# Tuning a minibinder against shikimate kinase

The target was shikimate kinase from Eubacteriales, an enzyme of aromatic amino acid biosynthesis. The site comprised a short strand and its neighboring helices and loops, with hydrophobic side chains bordered by charged ones.

Target sequence: MKKNLALIGMSGTLKSTVGRRLAKKLQLLFIDTDDMIEFETGRSIPEIFELAGEDYFRSLERKLVASLSDYDGAVISTGGGVGADDENMRALSEHCTVVWLDATPRTIFYRLKNTKRTRPKLEPFSLKKVEELCLLRKADYARHADVKIDTDFCNASRVAQKITDFLDCGVKLQNK

Starting binder, 75 residues: NRELQRELERLEREFRRLPRNAENYDRARDIERKAYRFVNKYVGKFTKEQKQRIFELQNSLYDFIDRYREEAERR

Backbone model:
Amino acid sequence: MKKNLALIGMSGTLKSTVGRRLAKKLQLLFIDTDDMIEFETGRSIPEIFELAGEDYFRSLERKLVASLSDYDGAVISTGGGVGADDENMRALSEHCTVVWLDATPRTIFYRLKNTKRTRPKLEPFSLKKVEELCLLRKADYARHADVKIDTDFCNASRVAQKITDFLDCGVKLQNK
Amino acid sequence: NRELQRELERLEREFRRLPRNAENYDRARDIERKAYRFVNKYVGKFTKEQKQRIFELQNSLYDFIDRYREEAERR
């Protein structure tokens, strides 16, 4: 089993909430790549996009992701663009089991509709925009994931349990 | 490592003194960031006891953050 876990997938698939609960259950450290970028820059992700552009944000993201190989025993919640980037995923796959948290575009839309956060890649916000970004990224997530966990109709605790069940199945296949 | 031990104790003290309410949510996030940097600074250098204490600190921070996130974000 690899020393770290990475959660990839779209915004609105509960990555950070699940990641924190999973880290608690497994007694691992927790890291959120979007939070870390915001902490280091002192700016929100929408501000970074507005002031310096997406390419600059992606450069910060790649630098952070490259540094994560130093961790031993961490759950890493990644921004939605990380799993869509081959360079980032090559770096993470060396030391992480990769879990894709998925949901239908409709579920993602309703989860995000109720938040006040702006998501630059989903502006203007609509179900159609969510569908388009999901479609664009699906193949990348599927290519890099060791397992896909559906989050539709699930709370964060249940999703975390599904992940631990997957990990236990790889170690303990003793279900009678 | 005496410096590592002092930094760990400082983080634990900072969180222990933090009032448990939504008004201190941002301060809890600041402590979370400090804990992340501390873990990264000393990765691979923790004793078994220190790892357990770090785990307990991080868990307590996550529980605080989860508990008050929605209330803090409504403001």

The binder faced this site with helices 2 and 3 and the loop between them. Each mutant was made from the running best, initially the starting design. All structures and binding effects here were predicted, not measured in a laboratory.

## 1. Gln58→Ile/Arg69→Trp

In binder helix 3, Gln58 hydrogen-bonded to the backbone of target Phe30, and Arg69 sat near the like-charged target Arg20. When these swaps went in, predicted affinity fell. No reliable pose emerged, but isoleucine's side chain cannot hydrogen-bond, which may have outweighed any relief of repulsion.

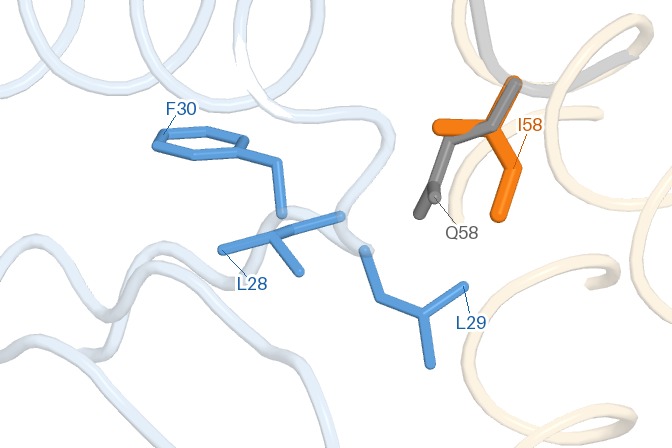
Gln58→Ile overlaid on the earlier pose near target Leu28, Leu29 and Phe30, with the old side chain gray, the new one orange and target residues blue. The close-ups each come from a single predicted structure, whose polar contacts are dashed; the description keeps to bonds found in a majority of the models.

## 2. Tyr36→Trp/Tyr62→Phe/Asp63→Trp

Binder Tyr36 rested against target Ile31 and Met36, Tyr62 lay against target Arg20 and Phe30, and Asp63 formed a salt bridge with target Lys24. This mutant's predicted binding underperformed the running best. Its placement was uncertain, with added bulk and the lost charge pair both plausible causes.

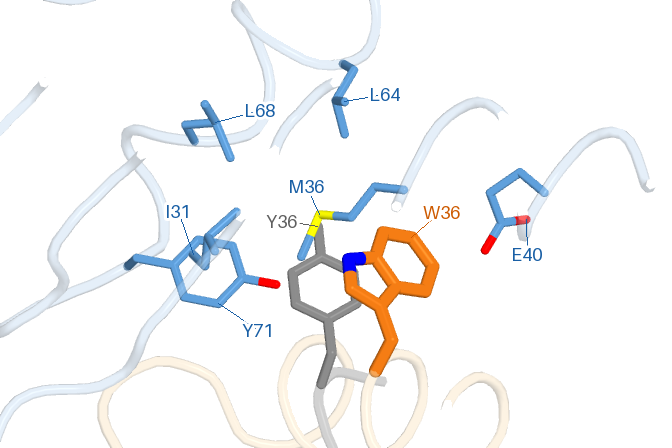
Tyr36→Trp near target Ile31, Met36 and Tyr71.

## 3. Glu32→Asp/Arg37→Asn

In binder helix 2, Glu32 lay near the like-charged target Asp35, while Arg37 grazed target Phe39 and Glu40. The computed effect on binding was detrimental, and the complex was poorly defined. Aspartate kept the negative charge, while asparagine perhaps sacrificed an attraction to target Glu40.

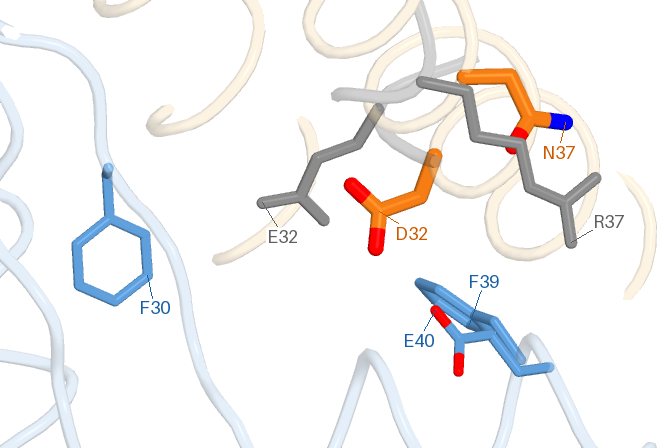
Glu32→Asp/Arg37→Asn with target Phe30, Phe39 and Glu40.

## 4. Arg33→Met/Asp66→Ser

Binder Arg33 leaned on target Phe39, and Asp66 paired with target Arg20. Modelled in complex, this mutant seemed about as good a binder and was not kept. Met33 still covered target Phe39, suggesting a long nonpolar chain sufficed. Ser66 had no stable partner and Tyr62 left target Phe30, but a new salt bridge from binder Glu32 to target Arg20 may have compensated.

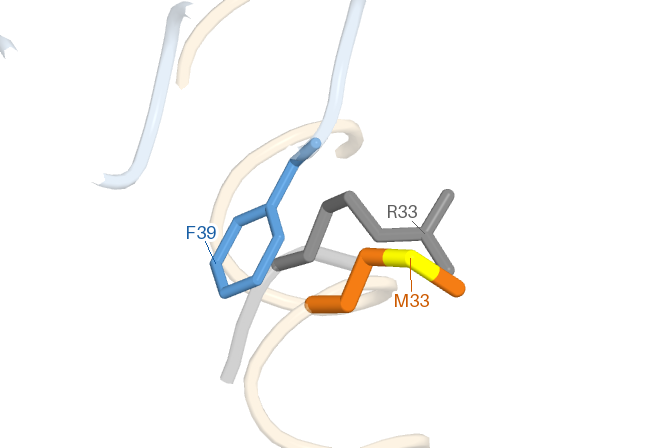
Arg33→Met beside target Phe39.

## 5. Tyr36→Arg/Asn40→Glu/Phe55→Met

Binder Tyr36 contacted target Ile31 and Met36, Asn40 brushed target Tyr71, and Phe55 lay against target Lys24 and Gln27. The mutant was expected to bind less avidly than the running best. It had no dependable pose, though placing charges against hydrophobic surface could explain the loss.

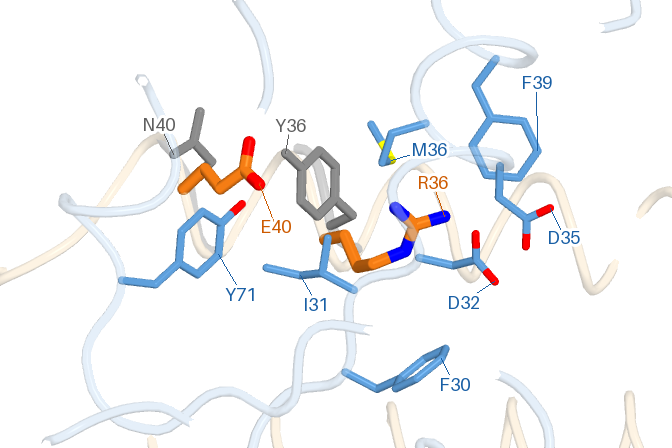
Tyr36→Arg/Asn40→Glu overlaid on the earlier pose near target Ile31, Met36 and Tyr71.

## 6. Arg29→Trp/Gln58→Trp/Asp66→Tyr

Binder Arg29 skimmed target Phe39, Gln58 bonded to the target's Phe30 backbone, and Asp66 bridged to target Arg20. With the aromatics in place, predicted affinity dropped. The docking was unresolved, and the rings may have been too large for positions that held flexible or polar groups.

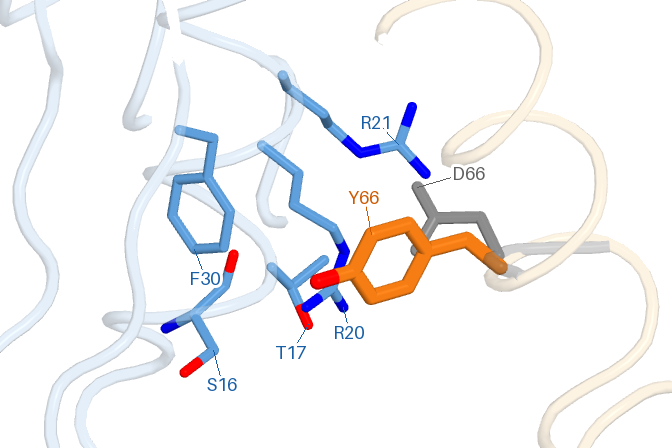
Asp66→Tyr overlaid on the earlier pose near target Thr17, Arg20 and Arg21.

## 7. Arg29→Asn/Ile54→Val/Arg69→Asn

Binder Arg29 lightly touched target Phe39, Ile54 sat against target Leu29, and Arg69 neighbored target Arg20. Computed binding trailed the running best, without a trustworthy pose. Every swap shortened a side chain, so lost packing was one possibility.

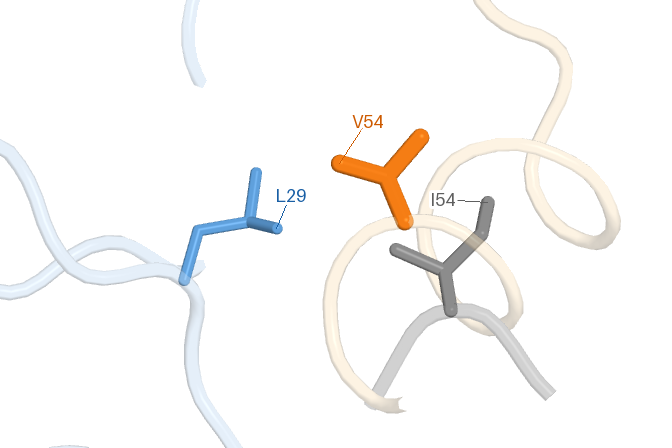
Ile54→Val beside target Leu29.

## 8. Arg29→Ala/Glu32→Gly/Tyr36→Glu

Along binder helix 2, Arg29 grazed target Phe39, Glu32 approached target Asp35, and Tyr36 covered target Ile31 and Met36. The predicted effect on binding was unfavorable, and no clear arrangement appeared. Glycine may have loosened the helix, and glutamate probably suited the nonpolar patch poorly.

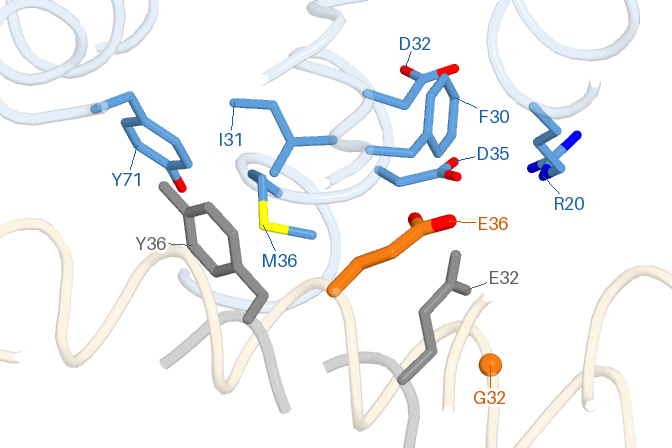
Glu32→Gly/Tyr36→Glu near target Ile31, Asp35 and Met36.

## 9. Arg33→Asn/Ile54→Gly

Binder Arg33 met target Phe39, and Ile54 met target Leu29. The modelled mutant seemed a weaker binder and could not be placed with confidence. Both swaps removed aliphatic surface, which likely reduced hydrophobic contact.

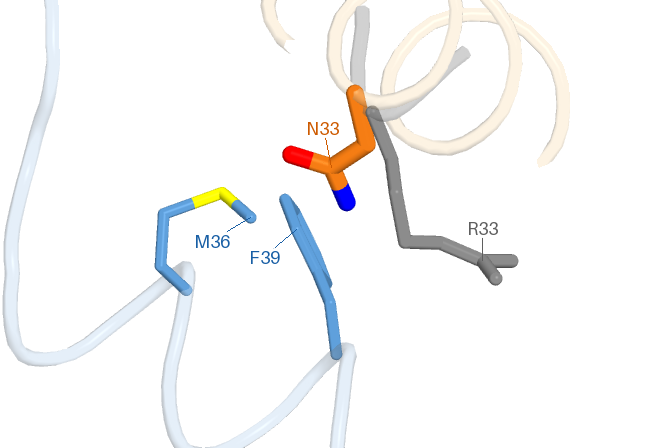
Arg33→Asn overlaid on the earlier pose near target Met36 and Phe39.

## 10. Arg29→Lys/Lys45→Glu/Ile54→Leu

Binder Arg29 brushed target Phe39, loop residue Lys45 had no regular partner, and Ile54 contacted target Leu29. This mutant was expected to bind much as the running best did, so the starting design stayed. Lys29 and Glu45 made no lasting contact, and Leu54 only grazed target Leu29. Binder Arg37 settled onto target Phe39, possibly balancing that loss.

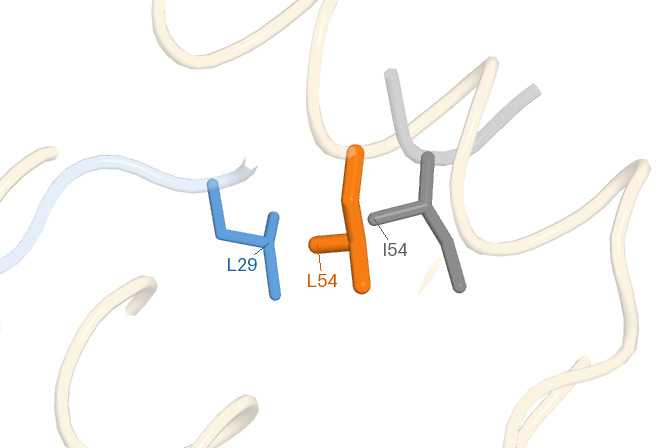
Ile54→Leu beside target Leu29.

## 11. Ala35→Phe/Val43→Ile

Binder Ala35 had no consistent contact, while Val43 in the loop rested on target Asp70 and Tyr71. When these swaps went in, predicted affinity rose sharply, making this the running best.

Ile43 kept the same partners, and Phe35 still lacked one. Binder Phe55 moved from target Lys24 onto target Leu28 and Leu29, and Gln58 gained a hydrogen bond to the target's Leu28 backbone. The larger side chains may have seated helix 3 better along the strand, though neither was tested alone.

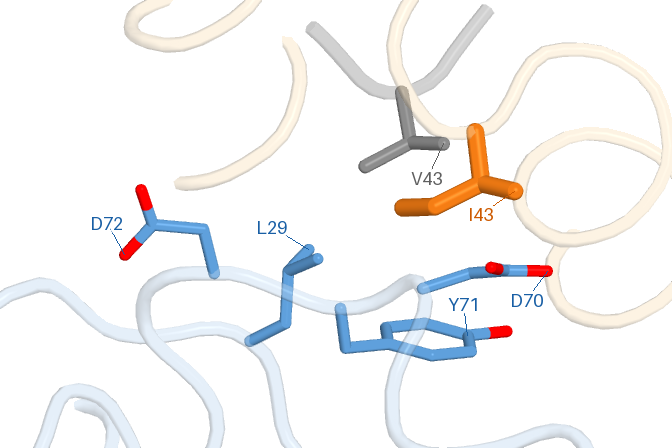
Val43→Ile near target Leu29, Asp70 and Tyr71.

## 12. Ile43→Val/Gln58→Asn

Binder Ile43 touched target Asp70 and Tyr71. Binder Gln58 lay against target Leu29 and Phe30 and bonded to the target backbone at Leu28 and Phe30. Predicted binding fell far short of the running best.

Val43 retained its partners. Asn58 kept the bond to target Phe30 but lost the packing there, along with the bond to target Leu28. Shorter reach was a likely cause, although the smaller valine may also have mattered.

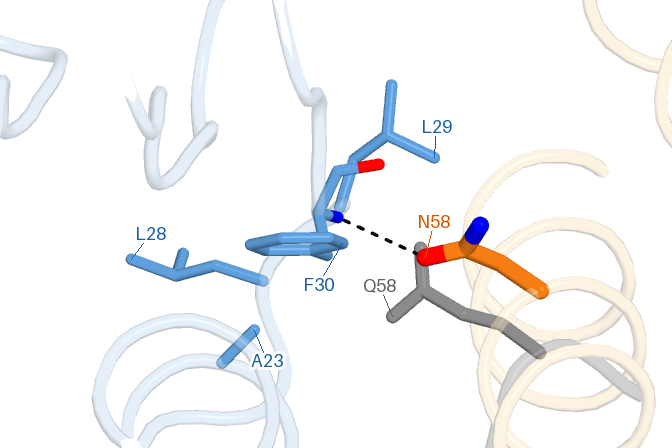
Gln58→Asn near target Leu28, Leu29 and Phe30.

## 13. Lys48→Asp/Asn59→Gln/Phe64→Val

Binder Asn59 touched target Lys24, while Lys48 and Phe64 had no stable contacts. The computed effect on binding was detrimental. Gln59 kept its partner and binder Phe35 reached target Leu29, but binder Val39 and Phe55 left that leucine, and Gln58 lost its bond to target Leu28. Shrinking Phe64 may have disturbed the binder's own packing.

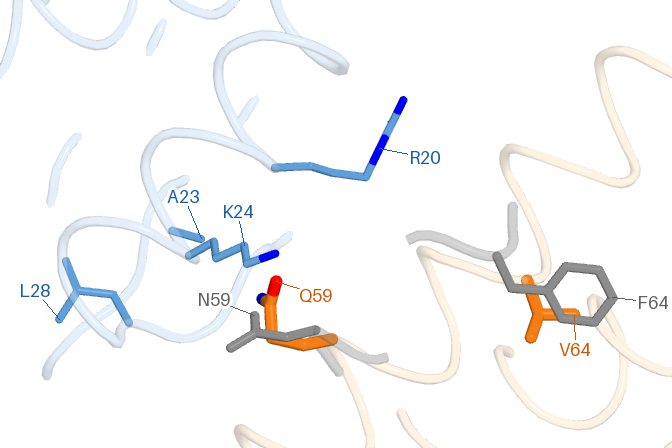
Asn59→Gln/Phe64→Val with target Arg20, Lys24 and Leu28.

## 14. Asn40→Ser/Asn59→Gln

Binder Asn40 skimmed target Met36 and Tyr71, and Asn59 contacted target Lys24. In the modelled complex, binding seemed little different, and the swaps were not kept. The pose moved, Ser40 hydrogen-bonded to target Glu40, and Gln59 stayed on target Lys24. New loop contacts with target Leu68 and Tyr71 perhaps offset binder Val39 and Phe55 leaving target Leu29.

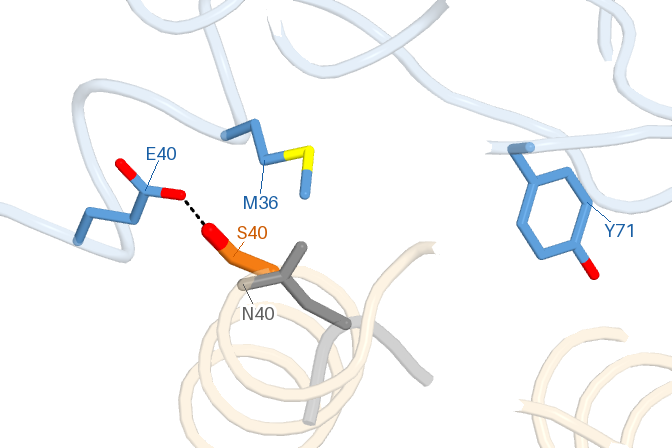
Asn40→Ser near target Met36, Glu40 and Tyr71.

## 15. Ile54→Leu/Asn59→Gln

By now binder Ile54 only grazed target Leu29, while Asn59 still met target Lys24. The mutant was predicted to bind far more avidly and became the running best.

Leu54 brushed target Leu29 and Tyr71, and Gln59 remained on target Lys24. The binder shifted, bringing Phe35 onto target Leu29, Asn40 onto target Met36, and Arg37 into a hydrogen bond with the target's Glu40 backbone. Binder Glu32 moved away from target Asp35, though Ile43 and Phe55 lost some packing. Neither swap had brought a gain in earlier combinations, so the benefit plausibly came from this overall repositioning.

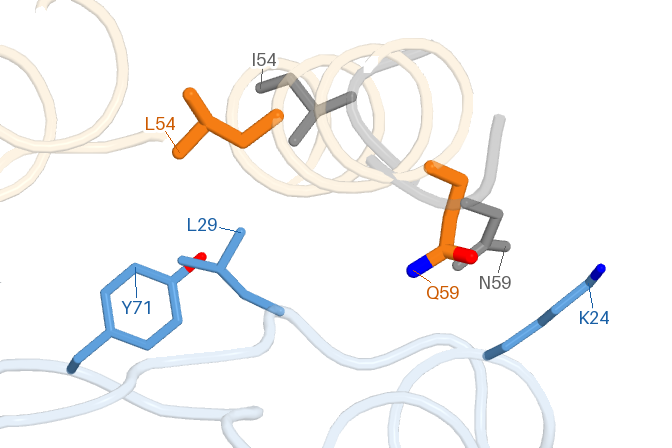
Ile54→Leu/Asn59→Gln with target Lys24, Leu29 and Tyr71.

## 16. Arg37→Gln/Tyr62→Phe

Binder Arg37 lay on target Phe39 and bonded to the target backbone at Phe39 and Glu40, while Tyr62 covered target Arg20 and Phe30. With these swaps, predicted affinity held and the running best stayed. Gln37 kept the bond to target Phe39, and Phe62 kept the ring's contacts, suggesting the hydroxyl was dispensable.

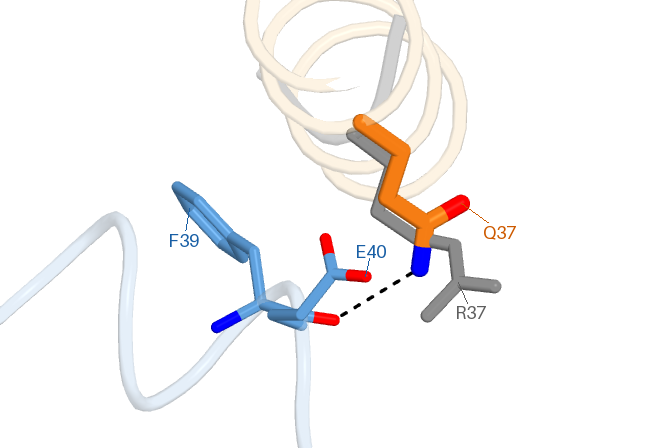
Arg37→Gln beside target Phe39 and Glu40.

## 17. Leu54→Tyr/Gln59→Tyr/Asp66→Lys

Binder Leu54 skimmed target Leu29 and Tyr71, Gln59 touched target Lys24, and Asp66 paired with target Arg20. Predicted binding greatly underperformed the running best.

Tyr59 hydrogen-bonded to the target backbone at Ala23, Lys24 and Leu28, but Tyr54 hardly reached target Leu29 and Lys66 had no partner. The pose shifted, costing helix 2 contacts with target Leu29, Met36 and Glu40. Added bulk and the charge reversal probably outweighed the new bonds.

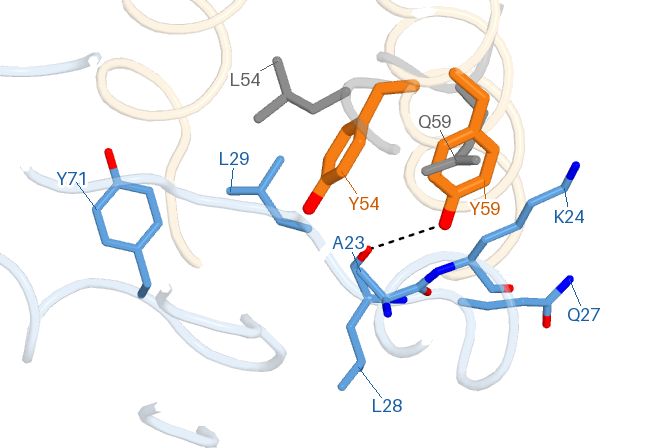
Leu54→Tyr/Gln59→Tyr near target Ala23, Lys24, Leu28 and Leu29.

## 18. Asp26→Tyr/Tyr36→Gly/Asn40→Leu

Binder Asp26 had no regular contact. Tyr36 now lay on target Phe39 and bonded to the target's Phe30 backbone, while Asn40 touched target Met36 and hydrogen-bonded to target Glu40. The predicted effect on binding was favorable, and all three swaps were kept.

Leu40 nestled against target Met36, Glu40 and Leu64, Gly36 made only glancing contact, and Tyr26 had no partner. Binder Val39 gained target Met36, although Arg37 lost its bond to target Glu40 and Glu32 again neared target Asp35. Removing the tyrosine ring may have made room for leucine to cover the hydrophobic patch.

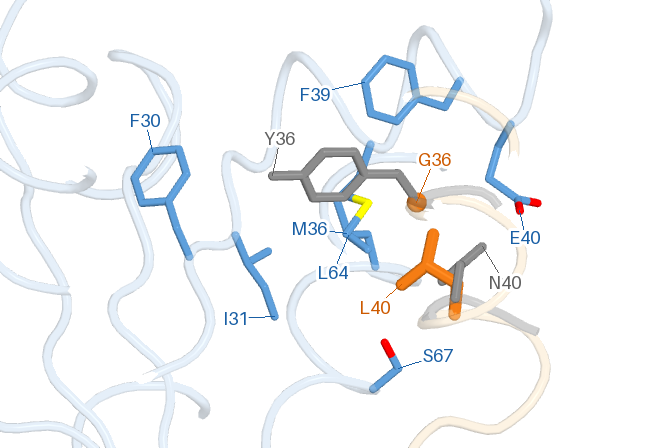
Tyr36→Gly/Asn40→Leu near target Met36, Phe39, Glu40 and Leu64.

## What this target wants from a binder

Mutant 18 was the overall best, with a confidently modelled interface and far better predicted binding than the start. It carried Asp26→Tyr/Ala35→Phe/Tyr36→Gly/Asn40→Leu/Val43→Ile/Ile54→Leu/Asn59→Gln.

Final sequence: NRELQRELERLEREFRRLPRNAENYYRARDIERKFGRFVLKYIGKFTKEQKQRLFELQQSLYDFIDRYREEAERR

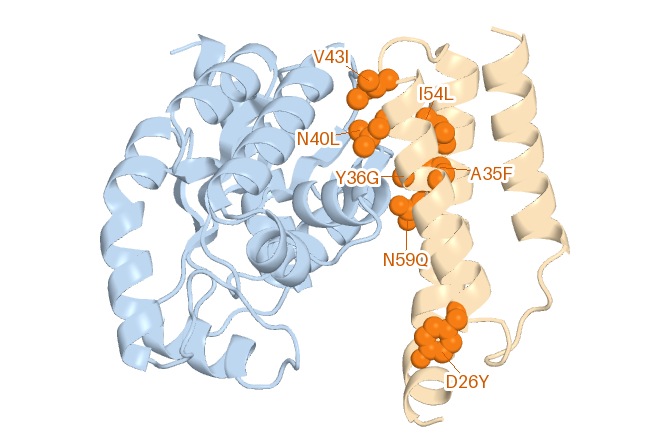
The whole final complex, with the target pale blue, the binder pale orange and side chains that differ from the start as orange spheres.

The predictions favored a hydrophobic center, with binder Phe35, Val39 and Leu40 covering target Leu29, Met36 and Leu64, and binder Ile43 and Phe46 meeting target Tyr71. Beside it, binder Gln58 had the reach and polarity to hydrogen-bond to the target strand, flanked by aromatic rings at binder positions 55 and 62. Leu54 and Gln59 were favored as a pair.

At the rim, long side chains at binder positions 33 and 37 met target Phe39, with methionine and glutamine respectively tolerated in place of arginine. Binder Lys51 formed a salt bridge with target Asp72 but was never varied.

The predictions disfavored mutants that replaced binder Gln58, put a charge or tryptophan at position 36, cut position 33 or 37 to asparagine, shrank position 54, or added large aromatics to helix 3. Because swaps always came in groups, these preferences were inferred from combinations, and the favored ones seemed to improve how the whole binder sat on the site.